User: The target is the autoinducer 2-degrading protein LsrG from Alphaproteobacteria: MFVVTVEVVLKEDVIEELRSAFLAMDKASAEEAGCIKYVSSADVHDPRIIRIYEEWESMDALTLHFKTPHMTEFQKVFASVEASSMQAKVYEISRELPFPN

The starting design is a 92-residue minibinder: SFEEEIKMIEQLEKELEEQFEKQQKQAEEEMEEKAKKIMATKGGGDEEETEELREELQKEFIRKELNYFQDFFAYMQIARALKKKVKKKKKQ

Where does it sit?

Expert: It covers a mostly helical target surface from M59 to S80, the following loop, and strand residues M86 and E92. Binder helix 2 supplies most contacts, with helix 1 alongside. All structures and binding changes here are computational predictions rather than experimental observations. Each step edits the binder and is compared with the baseline, the best design so far.

User: What does F61W/M76L do?

Expert: Predicted binding is much weaker. In helix 2, F61 originally rests against target T63, F66 and K67, and M76 against target A79. The edited binder cannot be placed reliably. Tryptophan may be too bulky, but there are no trustworthy contacts to confirm that.

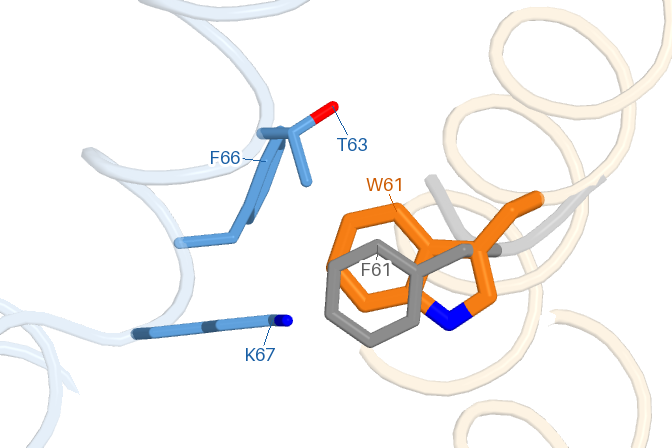
F61W beside target T63, F66 and K67, with the old side chain gray, the new one orange and target residues blue. The close-ups each come from a single predicted structure, whose polar contacts are dashed; the text follows the consensus of the predictions, so the two can differ.

User: And F20Q/F73L?

Expert: It ranks worse. In helix 1, F20 lies against target Q75, which glutamine only grazes. In helix 2, L73 keeps target F78 and M86 but trades A83 for A79. Losing the broad aromatic surface at 20 could contribute, though the edits cannot be separated.

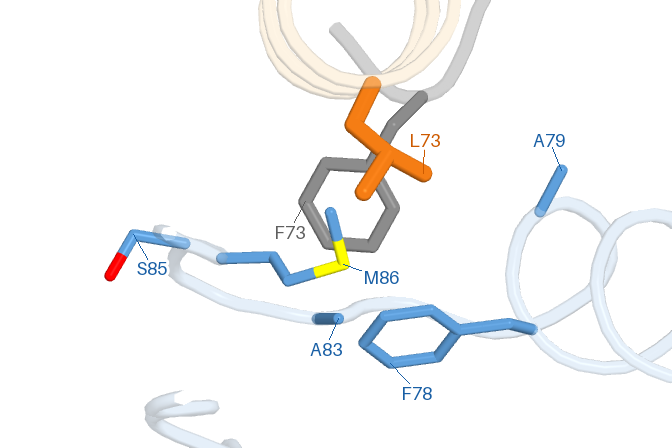
F73L with target F78, A79, A83 and M86.

User: What about E32D/M76I?

Expert: This is predicted to be deleterious. The shorter D32 in helix 1 retains the salt bridge to target K67, but branched I76 hardly reaches target A79, perhaps lacking methionine's length. Binder E21 also loses its salt bridge to target K76.

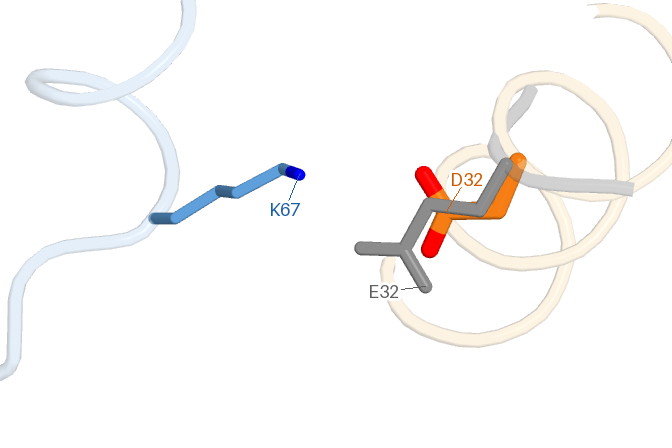
E32D with target K67.

User: How does E55A/F69M fare?

Expert: It ranks far worse. A55 removes a negative charge near target E92, which should be welcome. However, F69, in mid-helix 2, touches target Q75, F78 and M86, while methionine touches only target F66 and Q75. The lost hydrophobic contacts are the likelier cost.

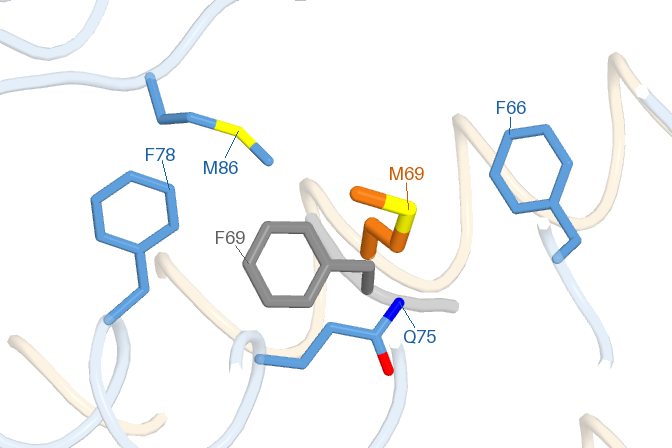
F69M among target F66, Q75, F78 and M86.

User: What happens with E28N/F73I?

Expert: Predicted binding is stronger, and both edits enter the baseline. N28 in helix 1 stays against target K67 despite losing its charge. I73 keeps target F78 but gives up A83 and M86, while binder R80 picks up target V81. These contacts don't explain the gain or show which edit provides it.

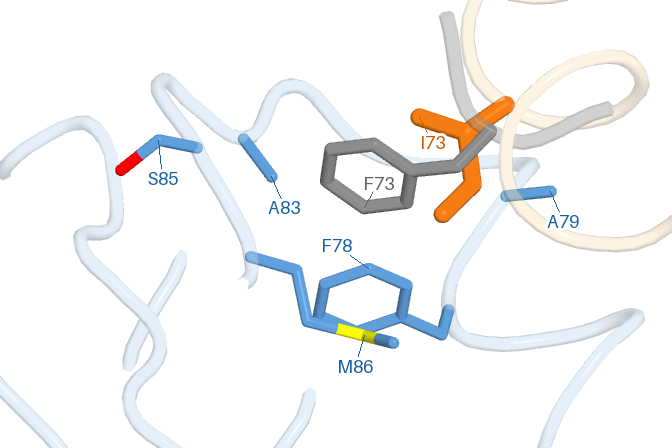
F73I with target F78, A83 and M86.

User: And Q24V/Q58E?

Expert: This is expected to be a much weaker binder. Valine in helix 1 cannot make Q24's hydrogen bonds to target T72 and Q75. In helix 2, Q58 hydrogen-bonds to target D60, whereas glutamate sets one negative charge beside another. Either change could hurt.

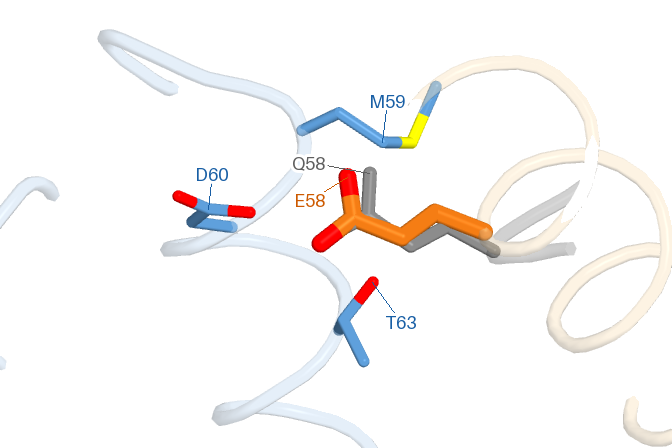
Q58E beside target M59, D60 and T63.

User: What comes of F20Y/K59A?

Expert: It is predicted to be strongly deleterious. Y20 stays against target Q75 and adds a hydrogen bond to it. In helix 2, alanine loses K59's contact with target M59, suggesting that lysine's long carbon chain is useful there, although tyrosine may share the blame.

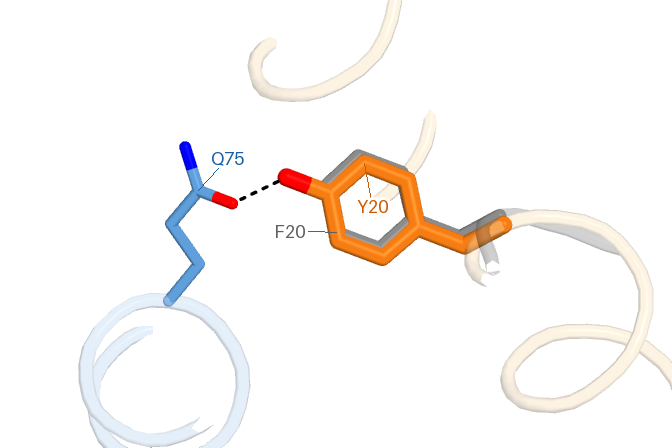
F20Y with target Q75.

User: How about E65M/R80K?

Expert: It ranks better, so the baseline takes both edits. Position 65 in helix 2 still meets target F66, now with a nonpolar side chain that plausibly suits the ring better. Farther along, K80 preserves the hydrogen bond to target S80's backbone and touches target S80 and V81 instead of V81 and E82. Neither edit can be credited alone.

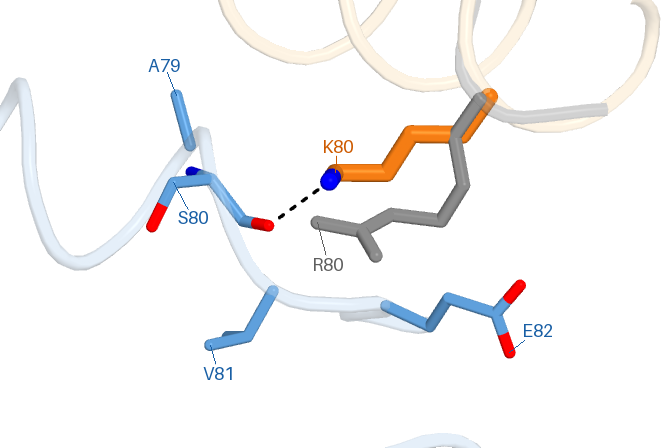
R80K with target S80, V81 and E82.

User: What does E17V/Q58E do?

Expert: Predicted binding is weaker. V17 in helix 1 makes fuller contact with target K76 than glutamate does. E58, however, again replaces the hydrogen bond to target D60 with likely repulsion, which may outweigh any benefit.

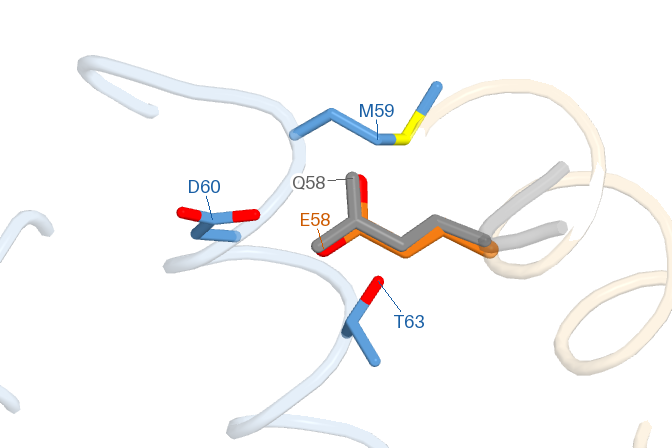
Q58E with target M59, D60 and T63.

User: And E60R/K80L?

Expert: The pair is predicted to be neutral, and the baseline stays. Binder position 60 makes no lasting target contact with either charge. L80 still touches target S80 and V81 but cannot hydrogen-bond to the backbone, so that bond looks dispensable.

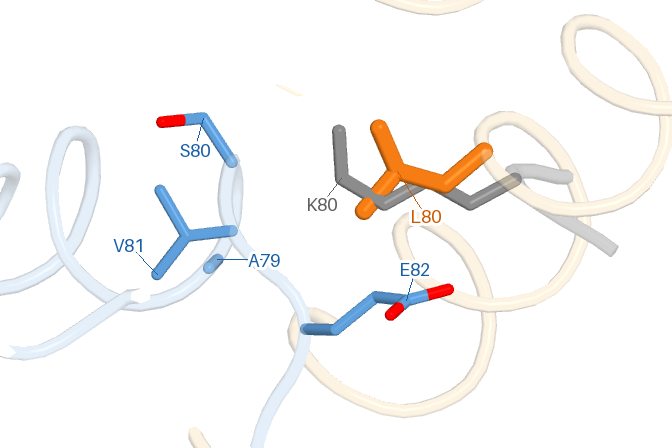
K80L near target S80 and V81.

User: What about K59I/V86L?

Expert: It ranks about the same and is not kept. I59 maintains the contact with target M59, consistent with carbon surface mattering more than charge there. Binder position 86 stays off the interface with either side chain.

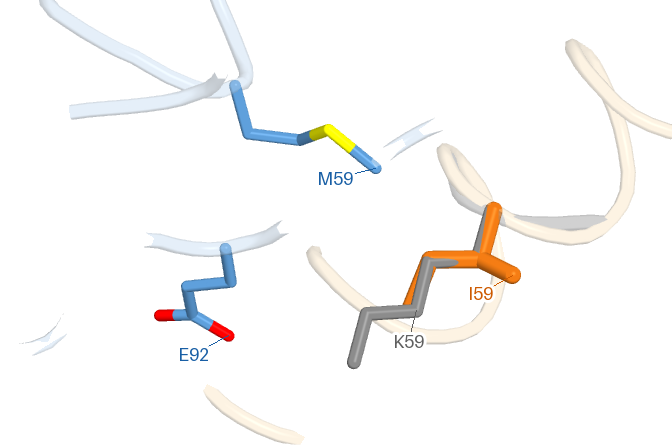
K59I with target M59 and E92.

User: How does L66I/Q77D fare?

Expert: Predicted binding is far weaker. Q77, late in helix 2, hydrogen-bonds to the backbone of target A79 and V81, and aspartate's side chain cannot donate such bonds. The binder adopts another pose, with D77 near target M59 and the like-charged D60. I66 keeps target F66 and adds Q75, but the rearrangement obscures its effect.

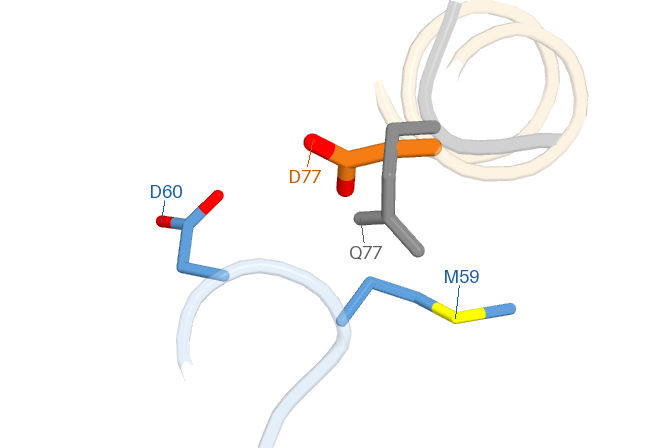
Q77D near target M59 and D60, with the old binder laid onto the new pose.

User: What happens with E30D/Q58E?

Expert: It ranks much worse. Position 30 in helix 1 has no stable target contact before or after, while E58 again crowds the charge of target D60. Three different partner edits now accompany the same clash and a loss, which implicates Q58E.

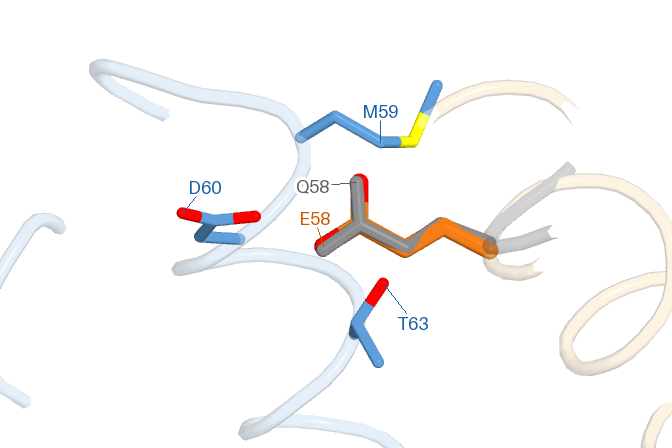
Q58E next to target M59, D60 and T63.

User: And R54E/Q77E?

Expert: A much weaker binder is expected. Reversing the charge at 54 in helix 2 removes the salt bridge to target D60. E77 finds a salt bridge with target K11 but gives up the backbone hydrogen bonds to target A79 and V81. The new pairing apparently cannot cover these losses.

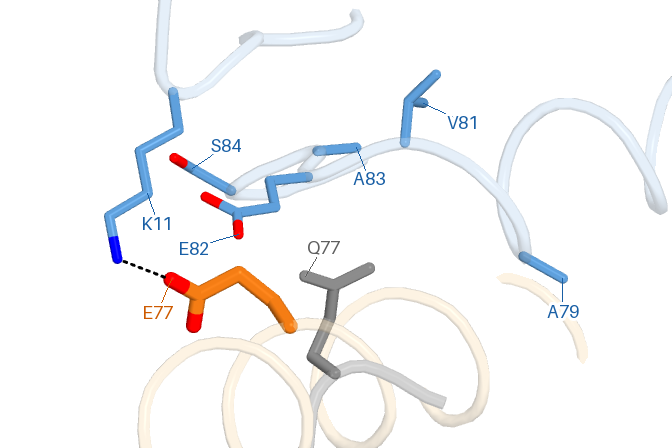
Q77E with target K11, A79 and V81.

User: What does Q58T/F72D do?

Expert: It is predicted to be highly deleterious. The shorter T58 retains target M59 but loses T63 and the hydrogen bond to D60. In helix 2, F72's ring lies against target K76 and A79, whereas aspartate merely brushes target Q75. Both edits shrink the contact surface, a plausible cause.

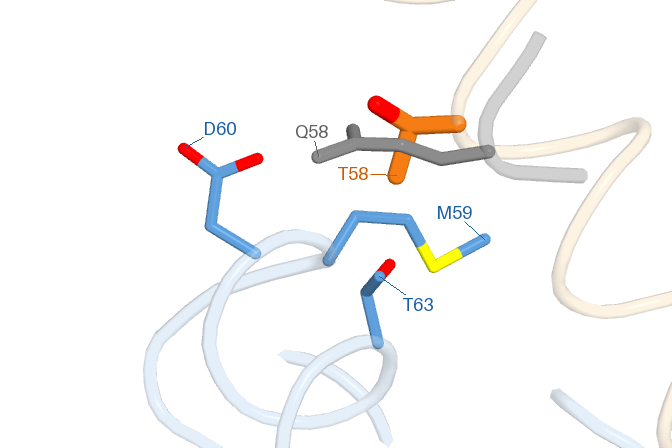
Q58T with target M59, D60 and T63.

User: How about K59R/M76F?

Expert: Predicted binding is weaker. R59 still touches target M59, and F76 keeps target A79 while adding S80. The contacts offer no clear explanation.

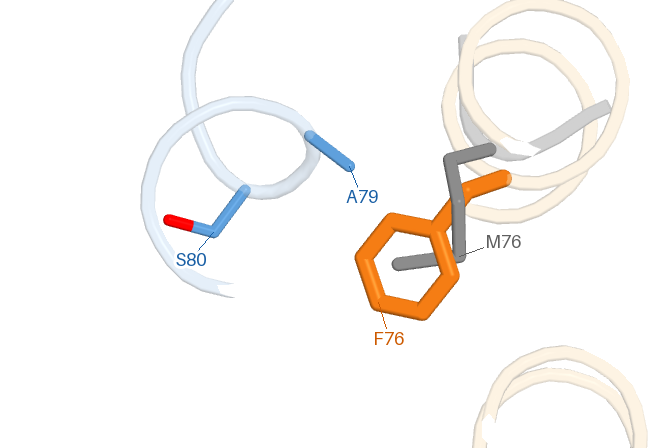
M76F with target A79 and S80.

User: And F61Y/I62V?

Expert: It ranks worse. Y61 adds target F66 to T63 and K67, and neighboring V62 adds target M59 to L62 and F66. Yet helix 1 loses its contacts with target K67 and its hydrogen bond to target T72. Reshaping helix 2 here may disturb how helix 1 sits.

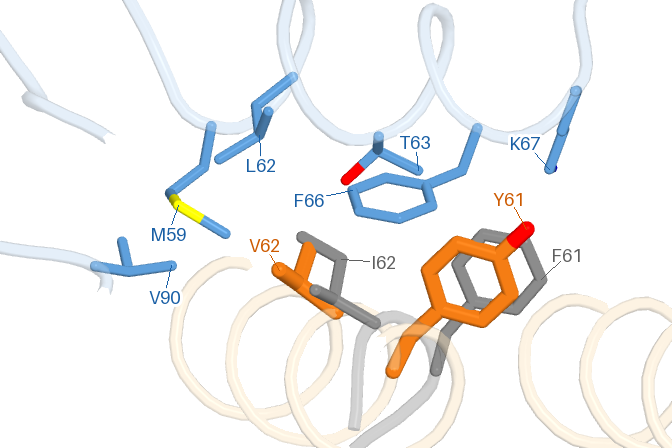
F61Y/I62V among target M59, L62, T63, F66 and K67.

User: What comes of M31I/I73K?

Expert: Predicted binding is much weaker. I31 in helix 1 loses methionine's contact with target T63. K73 still touches target F78, adds A79 and hydrogen-bonds to the backbone of F78 and V81. Placing a charge against this nonpolar patch may cost more than those bonds return.

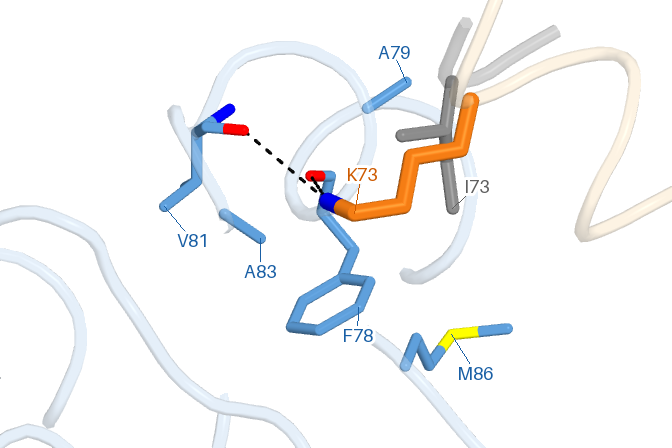
I73K with target F78, A79 and V81.

User: What about F69V/Q77M?

Expert: It ranks far worse, and the binder's placement becomes too uncertain to read contacts. Valine is probably too small to span target Q75, F78 and M86 as F69 does, and methionine lacks the amide that Q77 offers the target backbone.

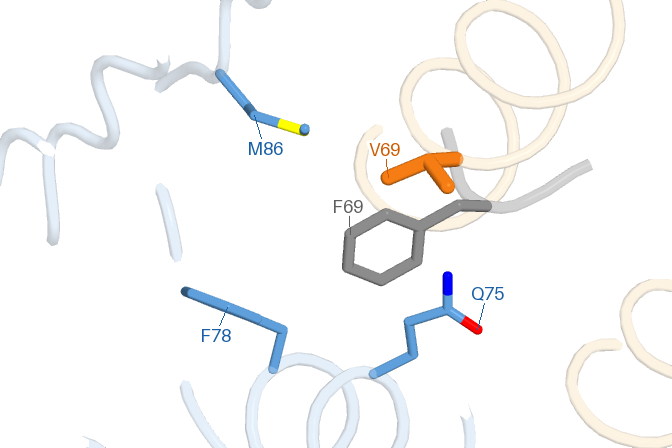
F69V with target Q75, F78 and M86.

User: Which design is best overall?

Expert: The one carrying E28N/E65M/F73I/R80K, which ranks better than the start and has a confidently predicted interface: SFEEEIKMIEQLEKELEEQFEKQQKQANEEMEEKAKKIMATKGGGDEEETEELREELQKEFIRKMLNYFQDFIAYMQIAKALKKKVKKKKKQ

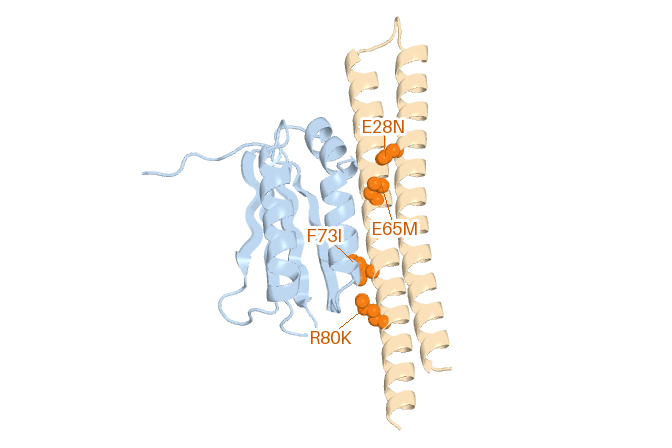
The final complex, with the target pale blue, the binder pale orange and side chains that differ from the start as orange spheres.

User: So what does this target want from a binder?

Expert: Edits come in pairs, so single-position preferences are inferences. The predictions favor a hydrophobic face on binder helix 2: F61 against target T63 and K67, I62, M65 and L66 around target F66, F69 and I73 against target F78, and F72 and M76 over target A79. Binder position 59 seems to need enough carbon surface to reach target M59, as lysine or isoleucine provides, while position 80 accepts lysine or leucine.

Around that face, they favor specific polar partners. Binder R54 and Q58 complement target D60, and Q77 donates hydrogen bonds to the backbone of target A79 and V81. In helix 1, Q24 bonds to target T72 and Q75, with F20 and M31 supplying nonpolar contact.

They disfavor acids at binder positions 54, 58, 72 and 77, lysine at 73, smaller side chains at 69, and replacing F61 or M76 with the alternatives tried. An extra contact is not enough by itself, since several designs gain one and still have weaker predicted binding.